# Side-chain substitutions in a minibinder against a NUDIX hydrolase

The target is a NUDIX hydrolase from Bacillaceae, or possibly one domain of it. Its site combines an exposed β-strand edge, a neighboring patch of nonpolar side chains, and a rim of charged residues.

Target sequence: MVANNNGTKVLTDAHGRTYLSVEENESVVVLAKDGEDFILINQYRKPVDSYIVQLPGGGVEKGEDLPEAAKRELIEETGFECGEVHYLGKMLAAPWLCDEVTHVFFTEEVLERKDQQLEAHETIEVLRISVDECLENIKNSNFNDPELCYGVLQAKLQGYISS

Starting binder sequence: EINLEFDSEELVRKFLKAYIEKFKEFMGEPVKVRVEGNRVFLDDDYVITVNGLKMVIDAPEGASKQTIRQLEYIVARAIELINEIRDREARQ

All structures and outcomes here are computed, so each comparison rests on prediction rather than measured affinity.

The first strand of the 92-residue binder pairs with the target backbone at T8 and V10. Its first helix meets target V10, T18, K46 and P47, and its second helix runs across target R17, T18, L20 and L97. Each candidate is made from, and compared with, the best design so far, called the template.

1. Q66Y replaces a glutamine in the binder's second helix that grazes target Y44 and E122. The variant behaves in prediction as a binder equivalent to the template. The tyrosine only brushes target K46, so its ring apparently finds little surface to bury. The starting design remains the template.

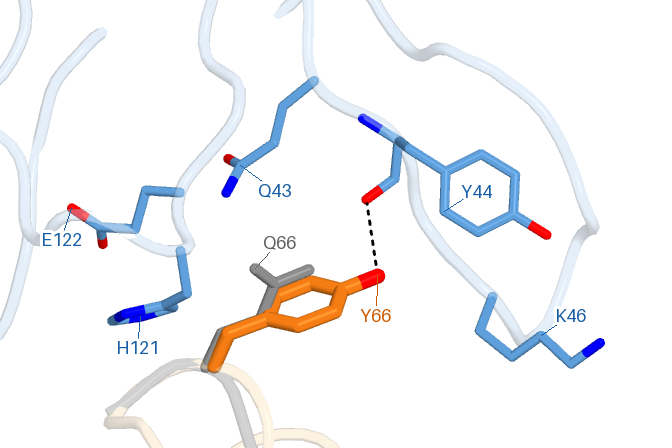
Q66Y near target Y44, K46 and E122, with the old side chain gray, the new one orange and target residues blue. Only one of the repeated predictions is pictured each time, with dashes for its possible hydrogen bonds; the text counts only contacts that most of the models share.

2. A76K lengthens a second-helix alanine that just reaches target L97. The variant shows improved predicted binding to the target. The lysine lies against L97 and forms a salt bridge with target E100. Its hydrocarbon stem and charged tip probably suit a spot where a nonpolar residue adjoins an acid. Although binder E72 loses contact with target M1, this candidate becomes the template.

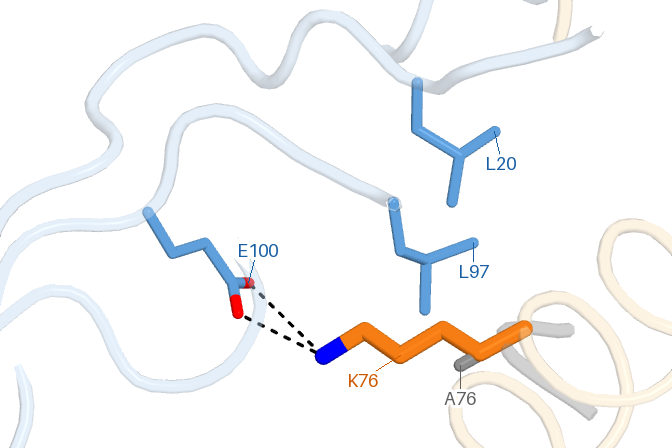
A76K beside target L20, L97 and E100.

3. F6L, R69K and E72R come together. Binder F6, in the first strand, rests on target V10; in the second helix, R69 contacts target M1 and E72 grazes target N5. The binder with these substitutions is predicted to be a far weaker hit than the template. It cannot be placed reliably on the target, so there are no new contacts to interpret, and this candidate alone cannot assign the loss to one substitution.

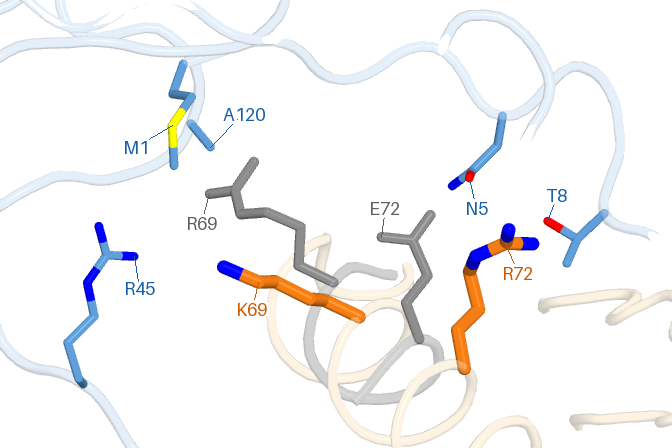
E72R and R69K laid onto the template's pose, near target M1, N5 and R45.

4. L11F enlarges a first-helix leucine that nestles against the target's V10, L11 and T18. The variant is expected to show far weaker binding than the template. No dependable binding arrangement emerges. A rigid aromatic ring may not fit the space that the branched leucine fills beside the paired strands.

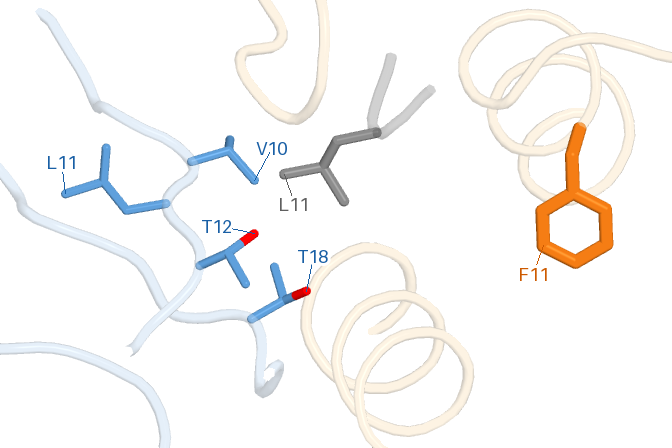
Binder L11F laid onto the template's pose, with target V10, L11, T12 and T18.

5. E72Q removes the charge from the second-helix glutamate that lightly touches target N5. Predicted binding by the variant resembles that of the template. The glutamine settles against target A3, but this contact near the target's amino terminus seems to add little, and the substitution is not kept.

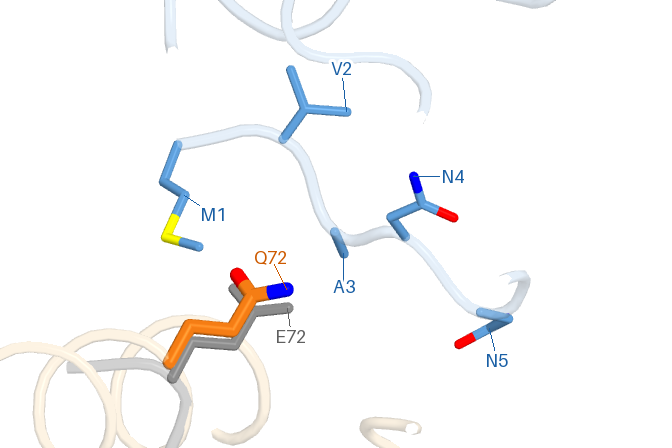
E72Q alongside target residues M1 through N5.

6. F6V, L11Y and R86N alter the first strand and both helices. Binder F6 and L11 share target V10, with the leucine also meeting target L11 and T18. Binder R86 hydrogen-bonds to the backbone of target H15 and G16 and lies against the like-charged target R17. As a variant of the template, this candidate is a far weaker predicted binder. Its placement is uncertain. Another aromatic residue at position 11 could explain the loss, although the other substitutions may contribute.

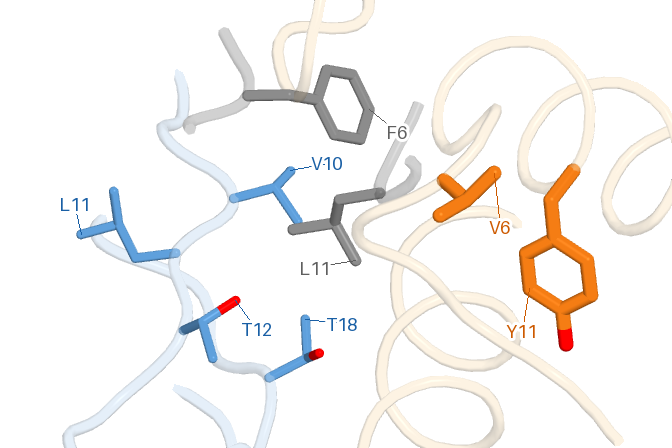
L11Y and F6V laid onto the template's pose, with target V10, L11, T12 and T18.

7. Q66I, R69K and E72R all fall in the second helix. Binder Q66 has no persistent partner in this template, while R69 meets target M1 and E72 skims target N5. The variant behaves in the model as a binder equivalent to the template, which is retained. I66 finds no partner, K69 sits near the like-charged target R45, and R72 still skims N5. Since R69K and E72R are tolerated here, F6L becomes the likely cause of the loss in candidate 3.

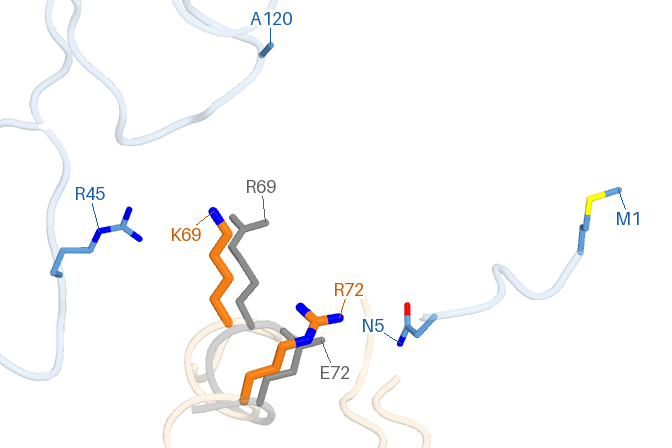
E72R and R69K near target M1, N5, R45 and A120.

8. N3L, D7L and N83T replace polar residues. Binder N3, in the first strand, pairs backbone to backbone with target T8. D7, in the following loop, does likewise with target V10, touches target L11 and hydrogen-bonds to the backbone of target T12. N83, in the second helix, contacts target R17 and T18 and bonds to the T18 backbone. The variant shows greatly reduced predicted binding and has no well-defined position on the target. Lost side-chain hydrogen bonds at positions 7 and 83 are plausible causes, but the effects cannot be separated.

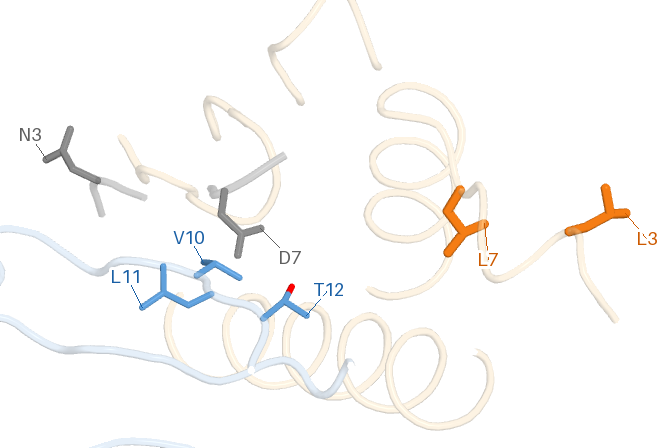
N3L and D7L laid onto the template's pose, with target V10, L11 and T12.

9. D7E, S64L and K65G change the loop aspartate lying along target V10 to T12, a loop serine with no lasting contact, and a second-helix lysine that brushes target E119. This binder is computed to be a hit comparable to the template, which stays. E7 preserves the aspartate's interactions and adds packing and hydrogen bonding with T12, while L64 and G65 make no steady contact. Position 7 appears to accept a longer acid, though gains and losses could be cancelling.

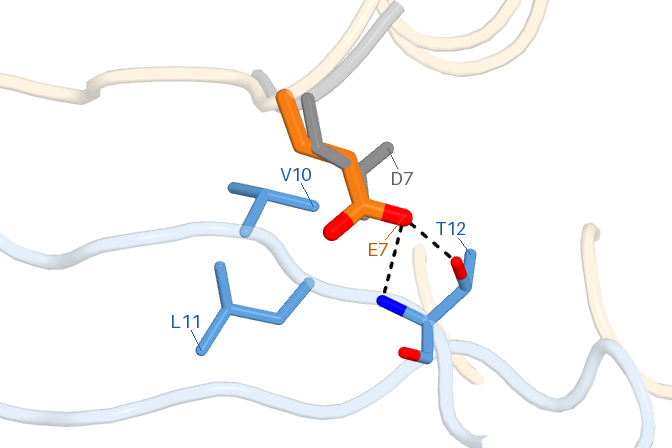
D7E beside target V10, L11 and T12.

10. E80D shortens a second-helix glutamate at the fringe of target W96 and L97. The variant is expected to show binding on par with the template. Aspartate keeps the same marginal contacts, and binder K65 now meets target V2. The length of this acid seems to matter little, and E80 is retained.

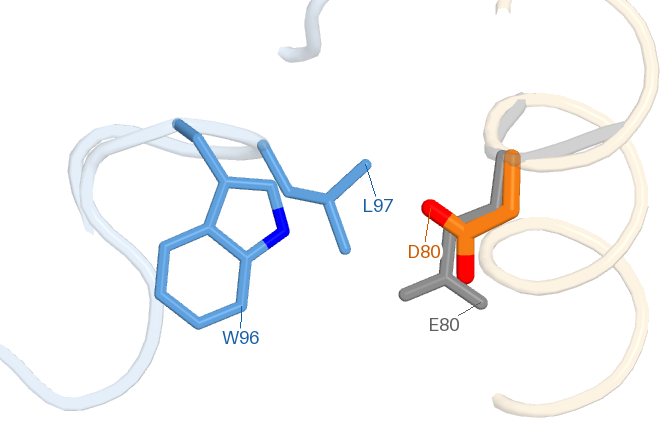
E80D next to target W96 and L97.

11. F6Y adds a hydroxyl to the first-strand ring that covers target V10. Predicted binding by the variant trails that of the template by a wide margin. The model gives no trustworthy placement. The hydroxyl may crowd its neighbors or become buried without a hydrogen-bond partner; together with the evidence against leucine, this suggests a closely fitted nonpolar space.

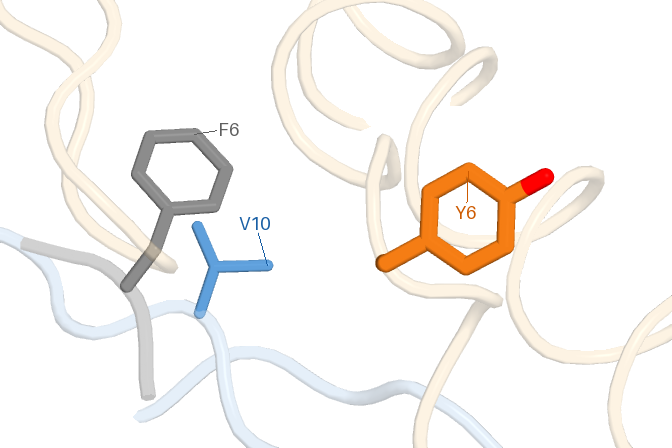
F6Y laid onto the template's pose, beside target V10.

12. E1L, I82V and N83H change the binder's first residue, which grazes target N5, and two neighbors in the second helix. I82 lightly touches target T18, while N83 bonds to the T18 backbone and contacts target R17. As a variant of the template, this candidate is predicted to bind far more weakly. Its docking is unresolved. N83H is the natural suspect because asparagine has the most specific interaction of the three, but it is not tested alone.

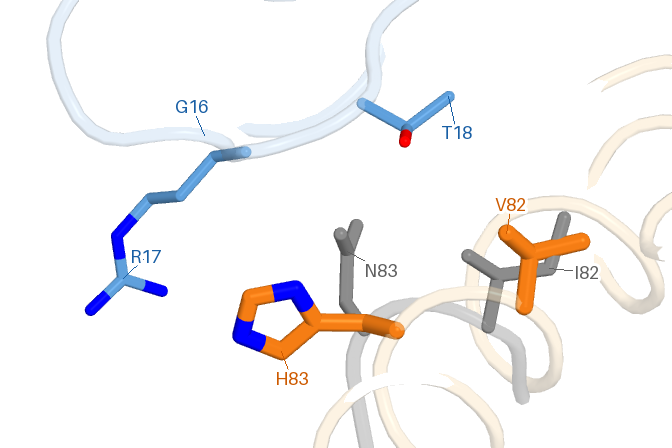
N83H and I82V with target G16, R17 and T18.

13. E1G, Q70N and I79V each shorten a side chain. The terminal E1 brushes target N5; in the second helix, Q70 brushes target K46 and I79 sits against target T18, L20 and L97. The variant behaves as an improved binder in prediction. V79 keeps the isoleucine's partners, G1 lightly contacts target N5 and N6, and N70 lightly contacts target K46 and P47. These small shifts do not explain the gain or single out a substitution. All three enter the template.

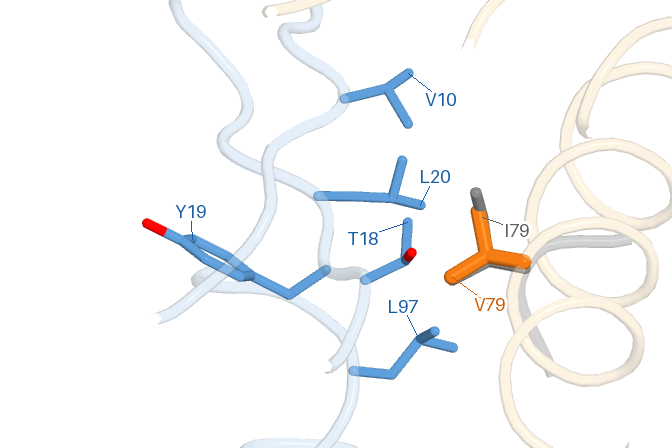
I79V among target V10, T18, Y19, L20 and L97.

14. E72Q is now made in the new template, where this second-helix glutamate has no stable target contact. The variant shows essentially unchanged predicted binding. Glutamine finds no partner either, consistent with a peripheral position, and it is not carried forward.

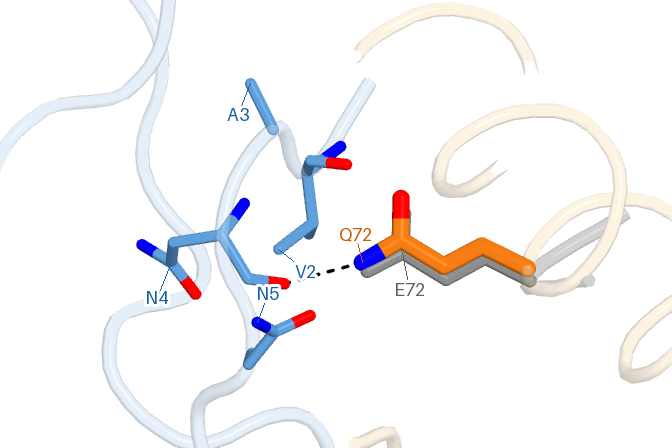
E72Q near target V2, A3, N4 and N5.

15. N83Q adds a methylene to the second-helix asparagine that rests against target T18 and hydrogen-bonds to its backbone. The binder with N83Q is a weaker predicted hit than the template. Glutamine bonds to the backbones of target T18 and W96 but loses the close packing against T18. The shorter amide probably fits better, and an added hydrogen bond need not repay a poorer fit. N83 stays.

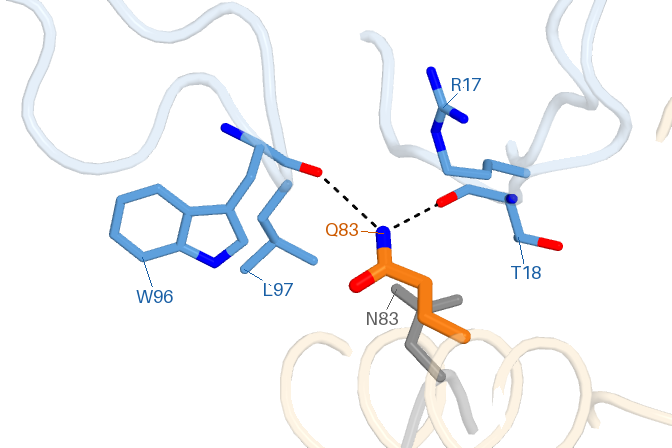
N83Q with target R17, T18, W96 and L97.

16. F6I puts a β-branched side chain in place of the first-strand phenylalanine over target V10. The variant is expected to bind far more weakly than the template. No convincing complex is obtained. Isoleucine is nonpolar and favors strands, so those properties seem insufficient here; the size and flat shape of phenylalanine probably matter.

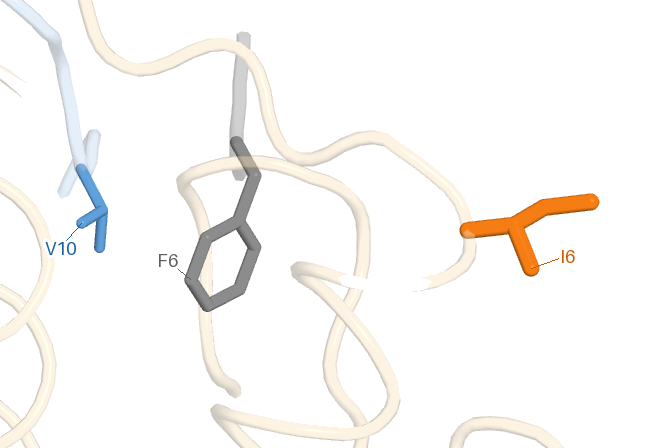
F6I laid onto the template's pose, beside target V10.

17. R69E reverses a charge in the second helix. In this template, the arginine forms a salt bridge with target E122 but lies close to the positive target R45. Predicted binding by the variant surpasses that of the template. E69 forms a salt bridge with R45, and binder Q66 gains a hydrogen bond to the backbone of target Y44. Turning repulsion into attraction likely outweighs the lost bridge, which fits the lack of gain in candidate 7, where lysine keeps the positive charge. R69E joins the template.

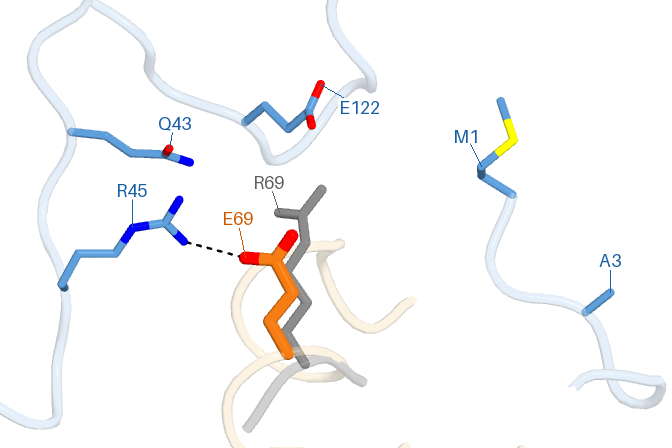
R69E near target Q43, R45 and E122.

18. I68M, E72Q and R86H lie along the second helix. Binder I68 has no regular target partner, E72 grazes target V2, and R86 rests on target G16 while bonding to the backbone of target H15 and G16. As a variant of the template, this candidate is predicted to be about equally effective. M68 remains unengaged, Q72 brushes target A3 and N4, and binder K65 gains contact with target V2. H86 retains the H15 bond and the G16 packing, which may be enough at this position. The template is unchanged.

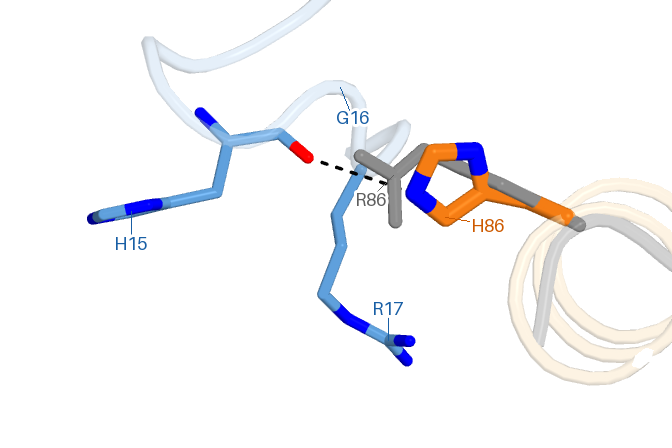
R86H beside target H15, G16 and R17.

The best design is candidate 17, which carries E1G, R69E, Q70N, A76K and I79V. It is predicted to bind far better than the starting design, and its interface is modelled with confidence.

Final binder sequence: GINLEFDSEELVRKFLKAYIEKFKEFMGEPVKVRVEGNRVFLDDDYVITVNGLKMVIDAPEGASKQTIENLEYIVKRAVELINEIRDREARQ

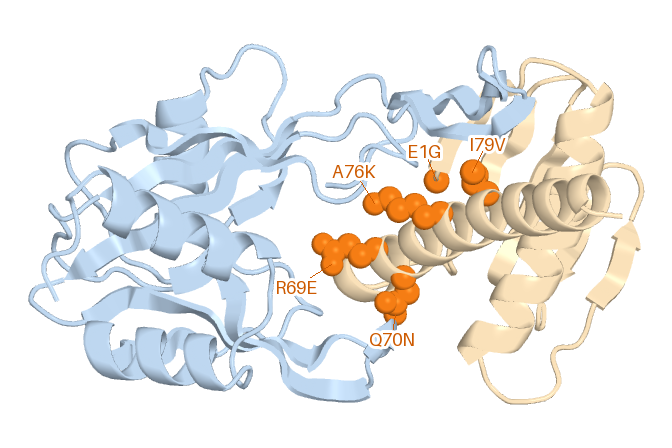
The final complex, with the target pale blue, the binder pale orange and side chains that differ from the start as orange spheres.

Against this target, the predictions favor a binder whose residues 3, 5 and 7 pair with the target backbone at T8 and V10, supported by closely fitted nonpolar side chains. They favor phenylalanine at binder position 6, where every candidate with a replacement fares far worse, and leucine over an aromatic residue at 11. Either acid appears acceptable at 7.

Along the second helix, the predictions favor charges that complement the target: glutamate at 69 facing target R45, and lysine at 76 reaching across target L97 to E100. A branched nonpolar residue at 79, valine in the best design, covers target T18, L20 and L97, while asparagine at 83 fits against the T18 backbone. Binder positions 66, 72 and 80 tolerate the replacements tried, and 86 appears to accept histidine. The changes to avoid are reshaping the side chains around target V10, lengthening the amide at 83, and placing a positive charge beside target R45.